The nanobody covered a surface of dynein light chain roadblock made up of a strand edge, the loops at either end of it and parts of the neighbouring helices. All structures and outcomes here were computed, and none was tested in the laboratory.

Target: MAEVEETLKRIQSQKGVQGIIVVNSEGIPIKSTVDNSTTMQYAGLMHNLIMKARGTVRDIDPQNDLTFLRIRSKKNEIMVAPDKDYFLIVIQNPTE

Starting nanobody: QVQLQESGGGLVQPGGSLRLSCSASGSISSINFTGWYRQALGKQRELVANIENKGTTYYIDSVKGRFTISRDNAKNMVYLQMNSLKPEDTAVYFCNAYMGDEDDDIFFDYYWGQGTQVTVSS

Structure prediction before any mutation:
């Protein structure tokens, strides 16, 4: 836990990072740097989306597995990565 | 260090009512936010209702007009009044809370209760 928090602090301090949300394998938030309404909204939506993306990657090639999902929109970029029993959600400024 | 305890679940007929309660105990400085989630057998846990510190509430569409979330800040209690219950409301109901980390201002840690079963018989 302390090692995980140090890593999260480093990510949060990077230029352009708006926030970080950690969710468990069921998509339930366990730690966040943003307000609760944002945390709950992102946790549910991103968990559903990454599970579908994992399925798509596996349907195309059963020996493959999703490692990273990146969604860029007009106002931000959302990165979702599985990490063992958790998903890491990072919200950041769009890169130009 | 923080414990949430739900109560008030049970078996009820369709159209009936239940009131769920959630209390927080343990090493707390303050609770910033609370909400209710539910998990039906074989399904993922889903949001039911949230209440912010300022009193703003949110409900999923399937419970609007039937469920009411409220909070008693003096007692660190959150309630979910469930009216006009339907069989599809059958689930384990969990309350959650979050508060800041004692040693680190930038993180909010989330706490969950063990859940209380609500069964609406058809």
């Amino acid at each position: 836990m302390a090692e995980v928090e140090e890593t999260l602090k480093r990510i949060q301090s990077q230029k352009g990072v708006q926030g970080i949300i950690v969710v468990n394998s069921e998509g339930i938030p366990i730690k966040s740097t943003v307000d609760n309404s944002t945390t709950m909204q992102y946790a549910g939506l991103m968990h559903n989306l990454i599970m579908k993306a994992r399925g798509t990657v596996r349907d195309i090639d059963p020996q493959n597995d999703l490692t990273f999902l990146r969604i860029r929109s007009k106002k931000n970029e959302i990165m979702v990565a599985p990490d063992k029993d958790y998903f890491l959600i990072v919200i950041q400024n769009p890169t130009e | 260090q923080v414990q949430l305890q739900e109560s008030g679940g049970g078996l009820v007929q369709p159209g009936g009512s239940l009131r769920l309660s959630c209390s927080a105990s343990g090493s707390i400085s303050s609770i910033n936010f609370t909400g209710w989630y539910r998990q039906a057998l074989g399904k993922q846990r889903e949001l039911v209702a949230n209440i912010e510190n300022k009193g703003t509430t949110y409900y999923i569409d399937s419970v609007k007009g039937r469920f009411t979330i409220s909070r008693d800040n003096a007692k660190n209690m959150v309630y979910l009044q469930m009216n006009s219950l339907k069989p599809e409301d059958t689930a384990v109901y969990f309350c959650n809370a979050y508060m800041g980390d004692e040693d680190d201002d930038i993180f909010f840690d989330y706490y969950w209760g063990q859940g209380t079963q609500v069964t609406v018989s058809s």

Numbering ran sequentially along each chain, without an antibody scheme. At the start, the binder's CDR3 lay along the target strand, with Phe108 and Tyr110 forming backbone hydrogen bonds to target Ser32 and Ile30. Framework residues Tyr37, Arg45 and Trp112 covered the target patch around Ile28 and Met40. Every replacement was made in the binder.

Against the starting design, Ile106Tyr was predicted to give a poorer binder. Ile106, in CDR3, had rested against target Gln12. The mutant could not be placed reliably, so a poor fit of the larger ring was only a possible explanation.

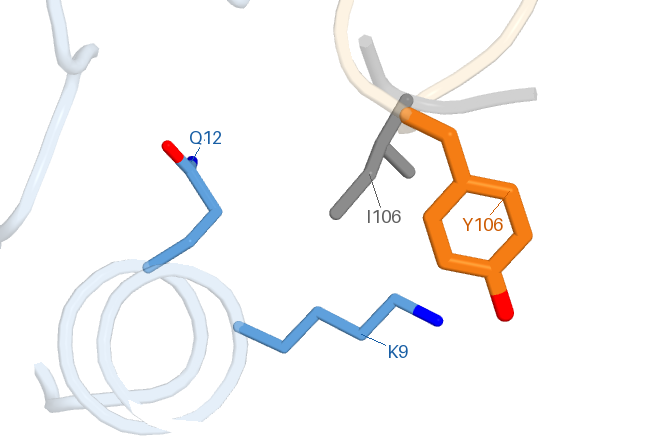
Ile106Tyr near target Lys9 and Gln12, with the old side chain gray, the new one orange and target residues blue. In every panel, a dashed line is a polar contact in that particular model; the description keeps to bonds found in a majority of the models.

In this model, Tyr110Met appeared to make binding far worse. Besides pairing with the strand, Tyr110 had lain against target Pro29, Ile30 and Thr39 and hydrogen-bonded to Asn36. No dependable pose emerged, perhaps because methionine offered neither a flat ring nor a hydroxyl.

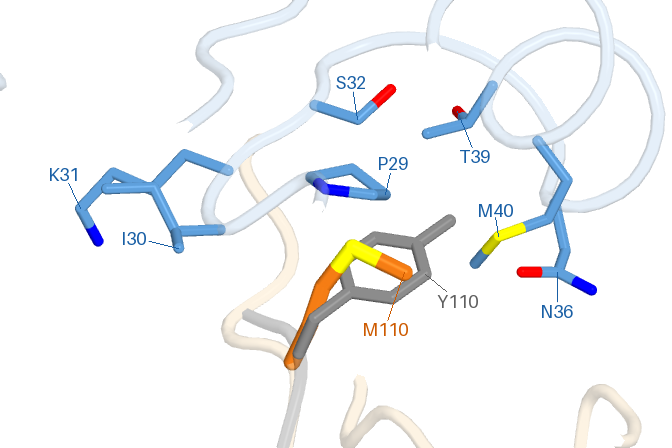
Tyr110Met beside target Pro29 to Ser32, Asn36, Thr39 and Met40.

For Asp104Glu/Asp109Asn, both in CDR3, the prediction was improved binding. Asp104 had only grazed target Lys9, whereas the longer glutamate formed a salt bridge with it, despite lying near target Glu6. Asn109 traded a salt bridge to target Lys31 for a hydrogen bond and removed a negative charge beside target Glu5, while binder Asp101 now paired with Lys31. This mutant became the best design so far.

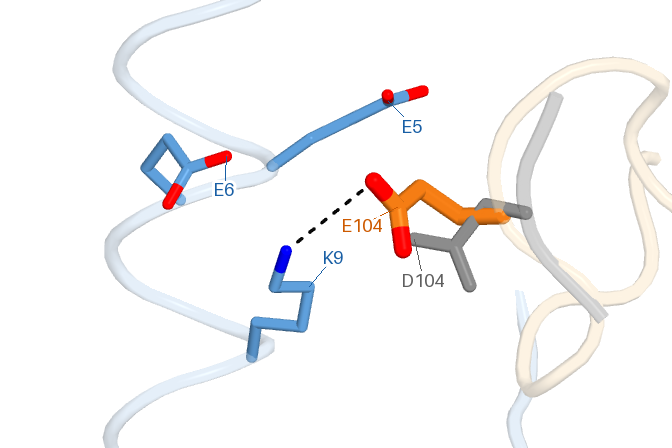
Asp104Glu near target Glu5, Glu6 and Lys9.

Against that design, Glu104Asn was predicted to leave binding about the same, and it was not kept. The salt bridge to target Lys9 disappeared, but so did the charge near Glu6, and the two effects may have cancelled.

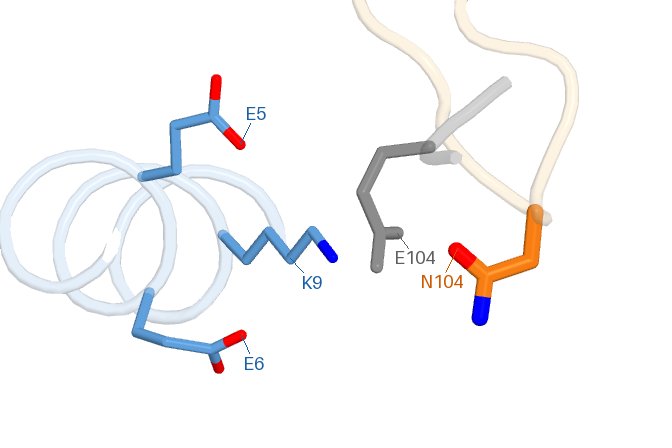
Glu104Asn near target Glu5, Glu6 and Lys9.

Asn109Gly/Tyr110Lys appeared far worse at binding in the model. It removed the side chain bonded to target Lys31 and the ring lying against Ile30, and the complex could not be modelled with confidence. Losing the tyrosine again was a plausible cause, although glycine may also have loosened the loop.

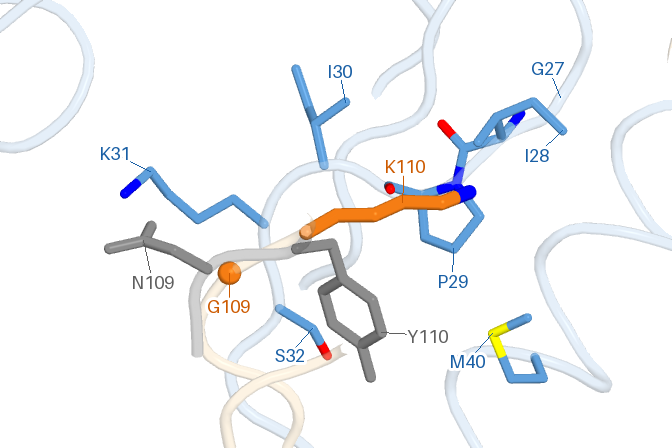
Asn109Gly/Tyr110Lys laid onto the earlier design's pose, with target Gly27 to Ser32 and Met40.

The computed result for the reversion Asn109Asp was impaired binding. Aspartate regained its salt bridge to target Lys31 but again sat near Glu5, and binder Asp101 lost its own bridge to Lys31. A neutral amide therefore seemed better suited to this spot between opposite charges.

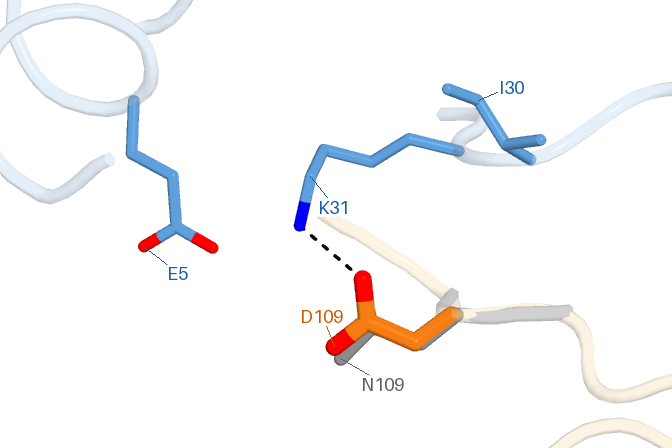
Asn109Asp with target Glu5, Ile30 and Lys31.

Against the best design so far, Tyr98Lys/Glu104Asn was predicted to give a better binder. In CDR3, Tyr98 had simply leaned on target Asn36, whereas lysine donated a hydrogen bond to it. Asn104 left target Lys9 and bonded to Gln12. Binder Phe33 also reached target Asn36, and Ile106 reached target Thr33. Since Glu104Asn alone had changed little, the gain probably depended on Lys98, alone or with Asn104. Both were carried forward.

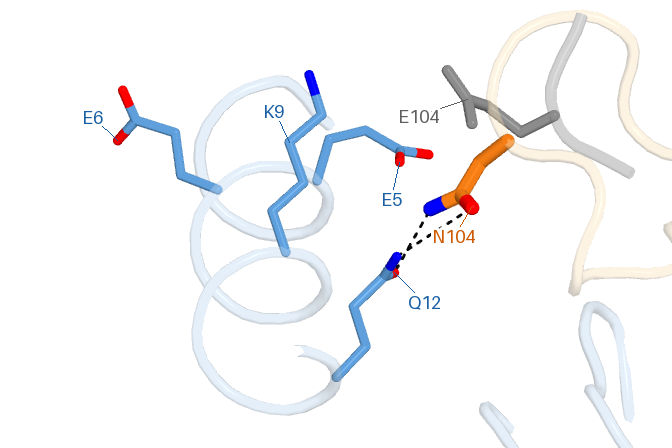
Glu104Asn with target Glu5, Glu6, Lys9 and Gln12.

In this model, Phe107Gln/Tyr110Lys appeared to bind far worse. Phe107 had nestled in CDR3 among target Leu8, Ile20, Lys31, Ser32 and Thr33. With both aromatic rings exchanged for flexible polar chains, no reliable pose remained, consistent with a loss of buried hydrophobic surface.

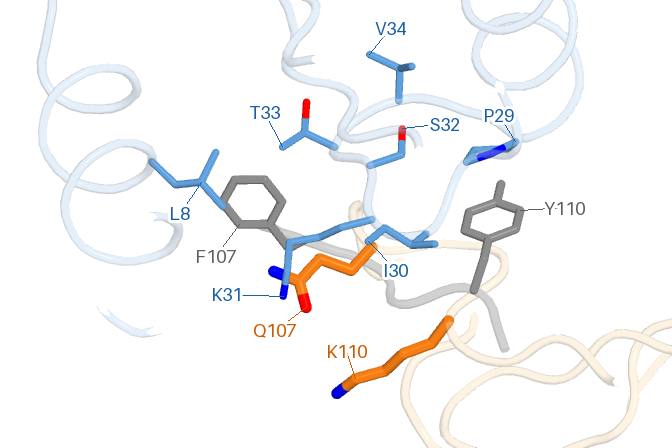
Phe107Gln/Tyr110Lys laid onto the earlier design's pose, with target Leu8 and Pro29 to Val34.

The prediction for Ile106Phe/Phe108Leu was greatly impaired binding. Phe106 stayed against target Gln12 but touched Lys9 instead of Thr33, and Leu108 kept the backbone bond to target Ser32. Binder Asp101 and Asn104 lost their links to target Lys31 and Gln12. The loop may have shifted, but neither replacement could be singled out.

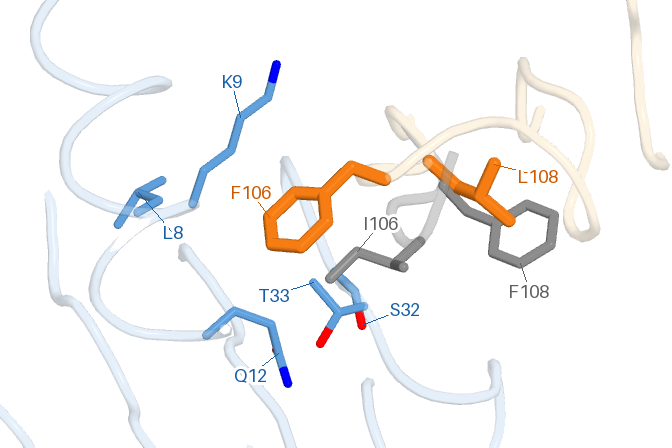
Ile106Phe/Phe108Leu with target Leu8, Lys9, Gln12, Ser32 and Thr33.

Ile106Tyr/Phe107Leu was predicted to be a poorer binder than the best design so far. Tyr106 preserved the isoleucine's contacts, but the smaller Leu107 no longer reached target Ile20 or Thr33, and the links from binder Asp101 and Asn104 were again lost. Either the ring at 106 or the less complete filling at 107 could have contributed.

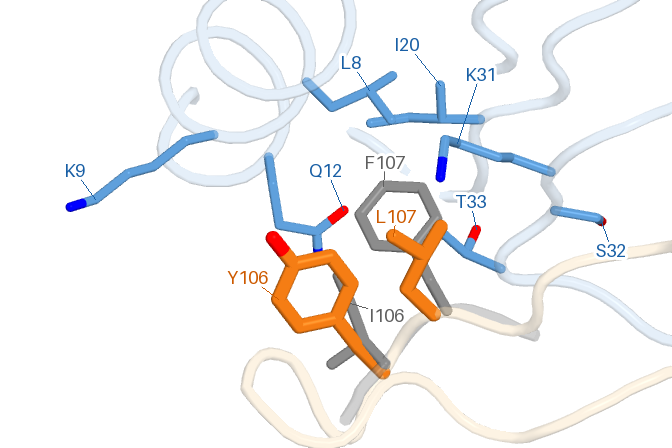
Ile106Tyr/Phe107Leu with target Leu8, Lys9, Gln12, Ile20 and Lys31 to Thr33.

In the model, Glu52Phe appeared to leave the binder far worse at binding. Neither side chain at this CDR2 position touched the target consistently, so the contacts did not explain the result.

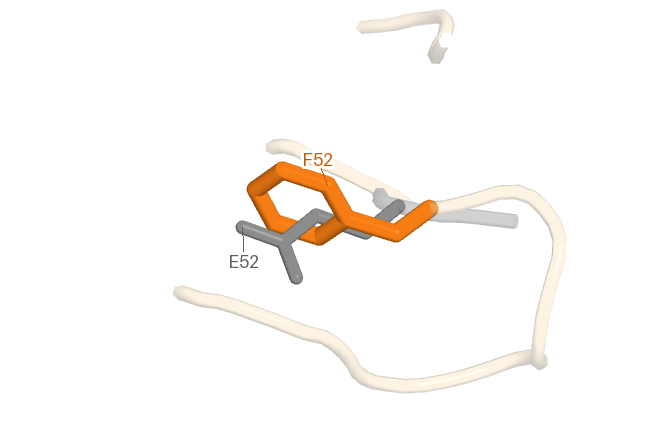
Glu52Phe, with no target residue close enough to be drawn.

For Phe107Ile/Phe108Tyr, the computed outcome was impaired binding. Ile107 kept target Leu8 but lay toward Glu5 and Lys9, away from Ile20 and the strand. Tyr108 retained the backbone bond. Binder Asn109 gained a hydrogen bond to target Glu5, while Asp101 and Asn104 lost their links to Lys31 and Gln12.

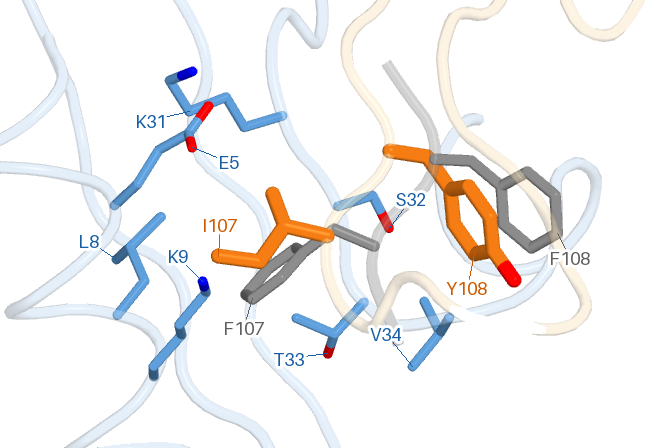
Phe107Ile/Phe108Tyr with target Glu5, Leu8, Lys9 and Lys31 to Val34.

Against the best design so far, Phe107Ile/Phe108Asn was predicted to be a poorer binder. Ile107 again lost target Ile20, Ser32 and Thr33, and the bridge from binder Asp101 to target Lys31 broke. Even the small, polar Asn108 kept its bond to target Ser32, as expected for an interaction made by the main chain.

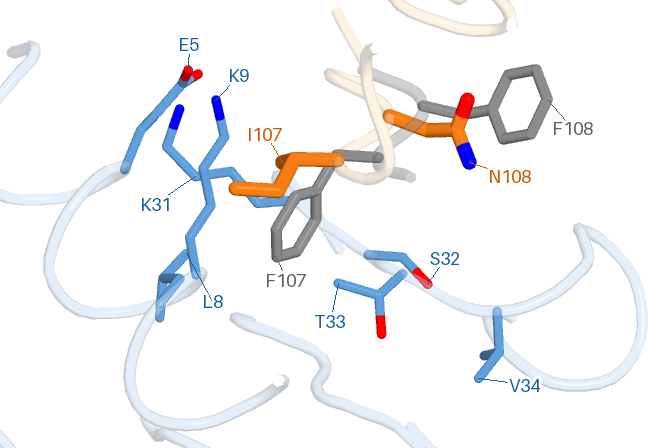
Phe107Ile/Phe108Asn with target Glu5, Leu8, Lys9 and Lys31 to Val34.

In this model, Phe33Ser appeared to bind better, and it became the best design so far. The CDR1 phenylalanine had touched target Asn36, while serine made no lasting contact. No new interaction explained the gain, though removing the ring may have eased crowding where binder Lys98 and Tyr110 met Asn36.

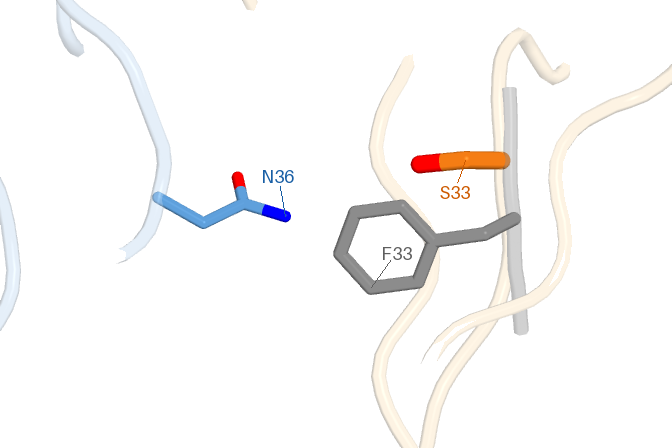
Phe33Ser near target Asn36.

The prediction for Asn32His/Phe108Tyr was essentially unaltered binding, and the pair was not kept. Binder position 32, in CDR1, stayed clear of the target with either residue, and Tyr108 made the same backbone bond to target Ser32 as phenylalanine had.

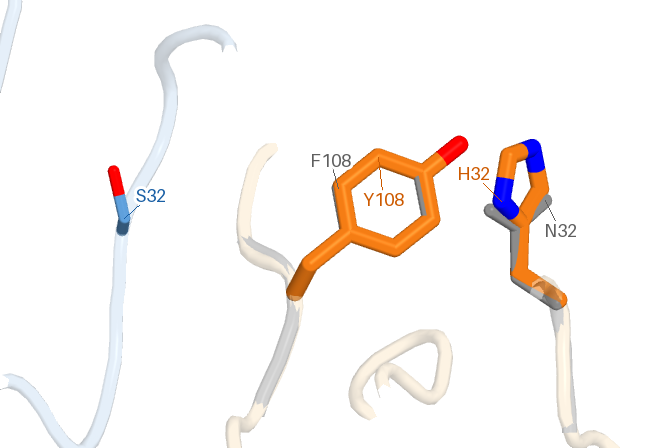
Asn32His/Phe108Tyr, with target Ser32.

Phe107Ile/Phe108Trp was predicted to bind about as well as the best design so far, which stayed in place. Ile107 again moved toward target Glu5 and Lys9, and Trp108 held the backbone bond. Binder Asp101 lost target Lys31, and Asn104 and Ile106 lost Gln12, so the contacts did not explain the tolerance. Tryptophan or the Ser33 background may have compensated, and Phe107 did not seem indispensable.

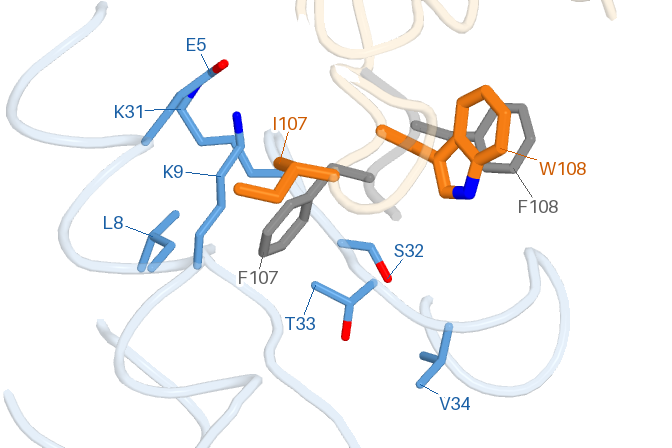
Phe107Ile/Phe108Trp with target Glu5, Leu8, Lys9 and Lys31 to Val34.

In this model, Thr57Lys/Phe108Tyr appeared no better or worse at binding, and it was set aside. Position 57, in CDR2, made no persistent target contact before or after, and Tyr108 again preserved the strand pairing.

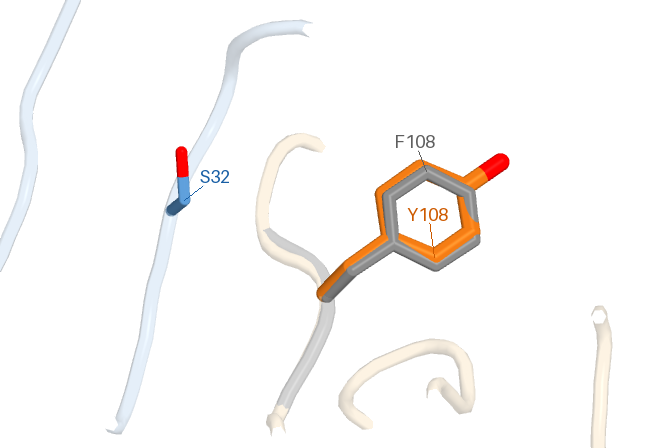
Phe108Tyr beside target Ser32.

The best design overall carried Phe33Ser/Tyr98Lys/Asp104Asn/Asp109Asn. Its interface was modelled with confidence, and it was predicted to bind far better than the starting nanobody.

Final nanobody: QVQLQESGGGLVQPGGSLRLSCSASGSISSINSTGWYRQALGKQRELVANIENKGTTYYIDSVKGRFTISRDNAKNMVYLQMNSLKPEDTAVYFCNAKMGDEDNDIFFNYYWGQGTQVTVSS

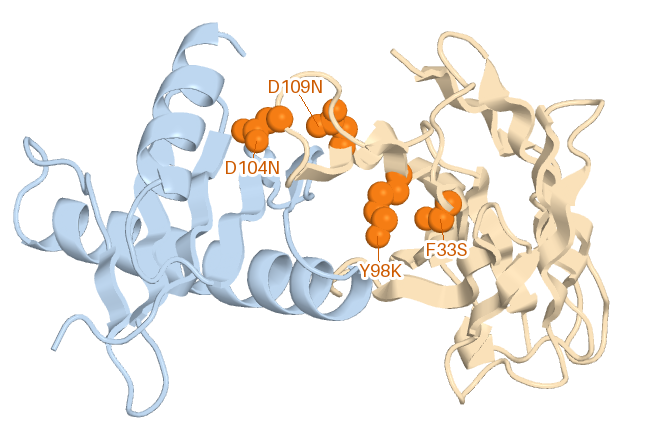
The final complex, with the target pale blue, the binder pale orange and side chains that differ from the start as orange spheres.

The predictions favored a CDR3 paired through its backbone with target Ile30 and Ser32. Binder Tyr110, with its ring on target Ile30 and Thr39 and its hydrogen bond to Asn36, looked most important, since every mutant lacking it fared far worse. Phenylalanine was the safest choice at 107, where it reached target Leu8 and Ile20, and isoleucine at 106, while 108 accepted other aromatic residues. Binder Tyr37, Arg45 and Trp112 covered target Ile28 and Met40 but were never varied.

Around this core, the predictions favored Asn109 beside target Lys31, leaving the salt bridge to binder Asp101, and Lys98 and Asn104 together as hydrogen-bond partners for target Asn36 and Gln12. A small serine was preferred to phenylalanine at binder position 33. The predictions argued against an acid at 109, aromatic rings at 106, loss of Tyr110 and, for reasons the contacts did not reveal, phenylalanine at 52.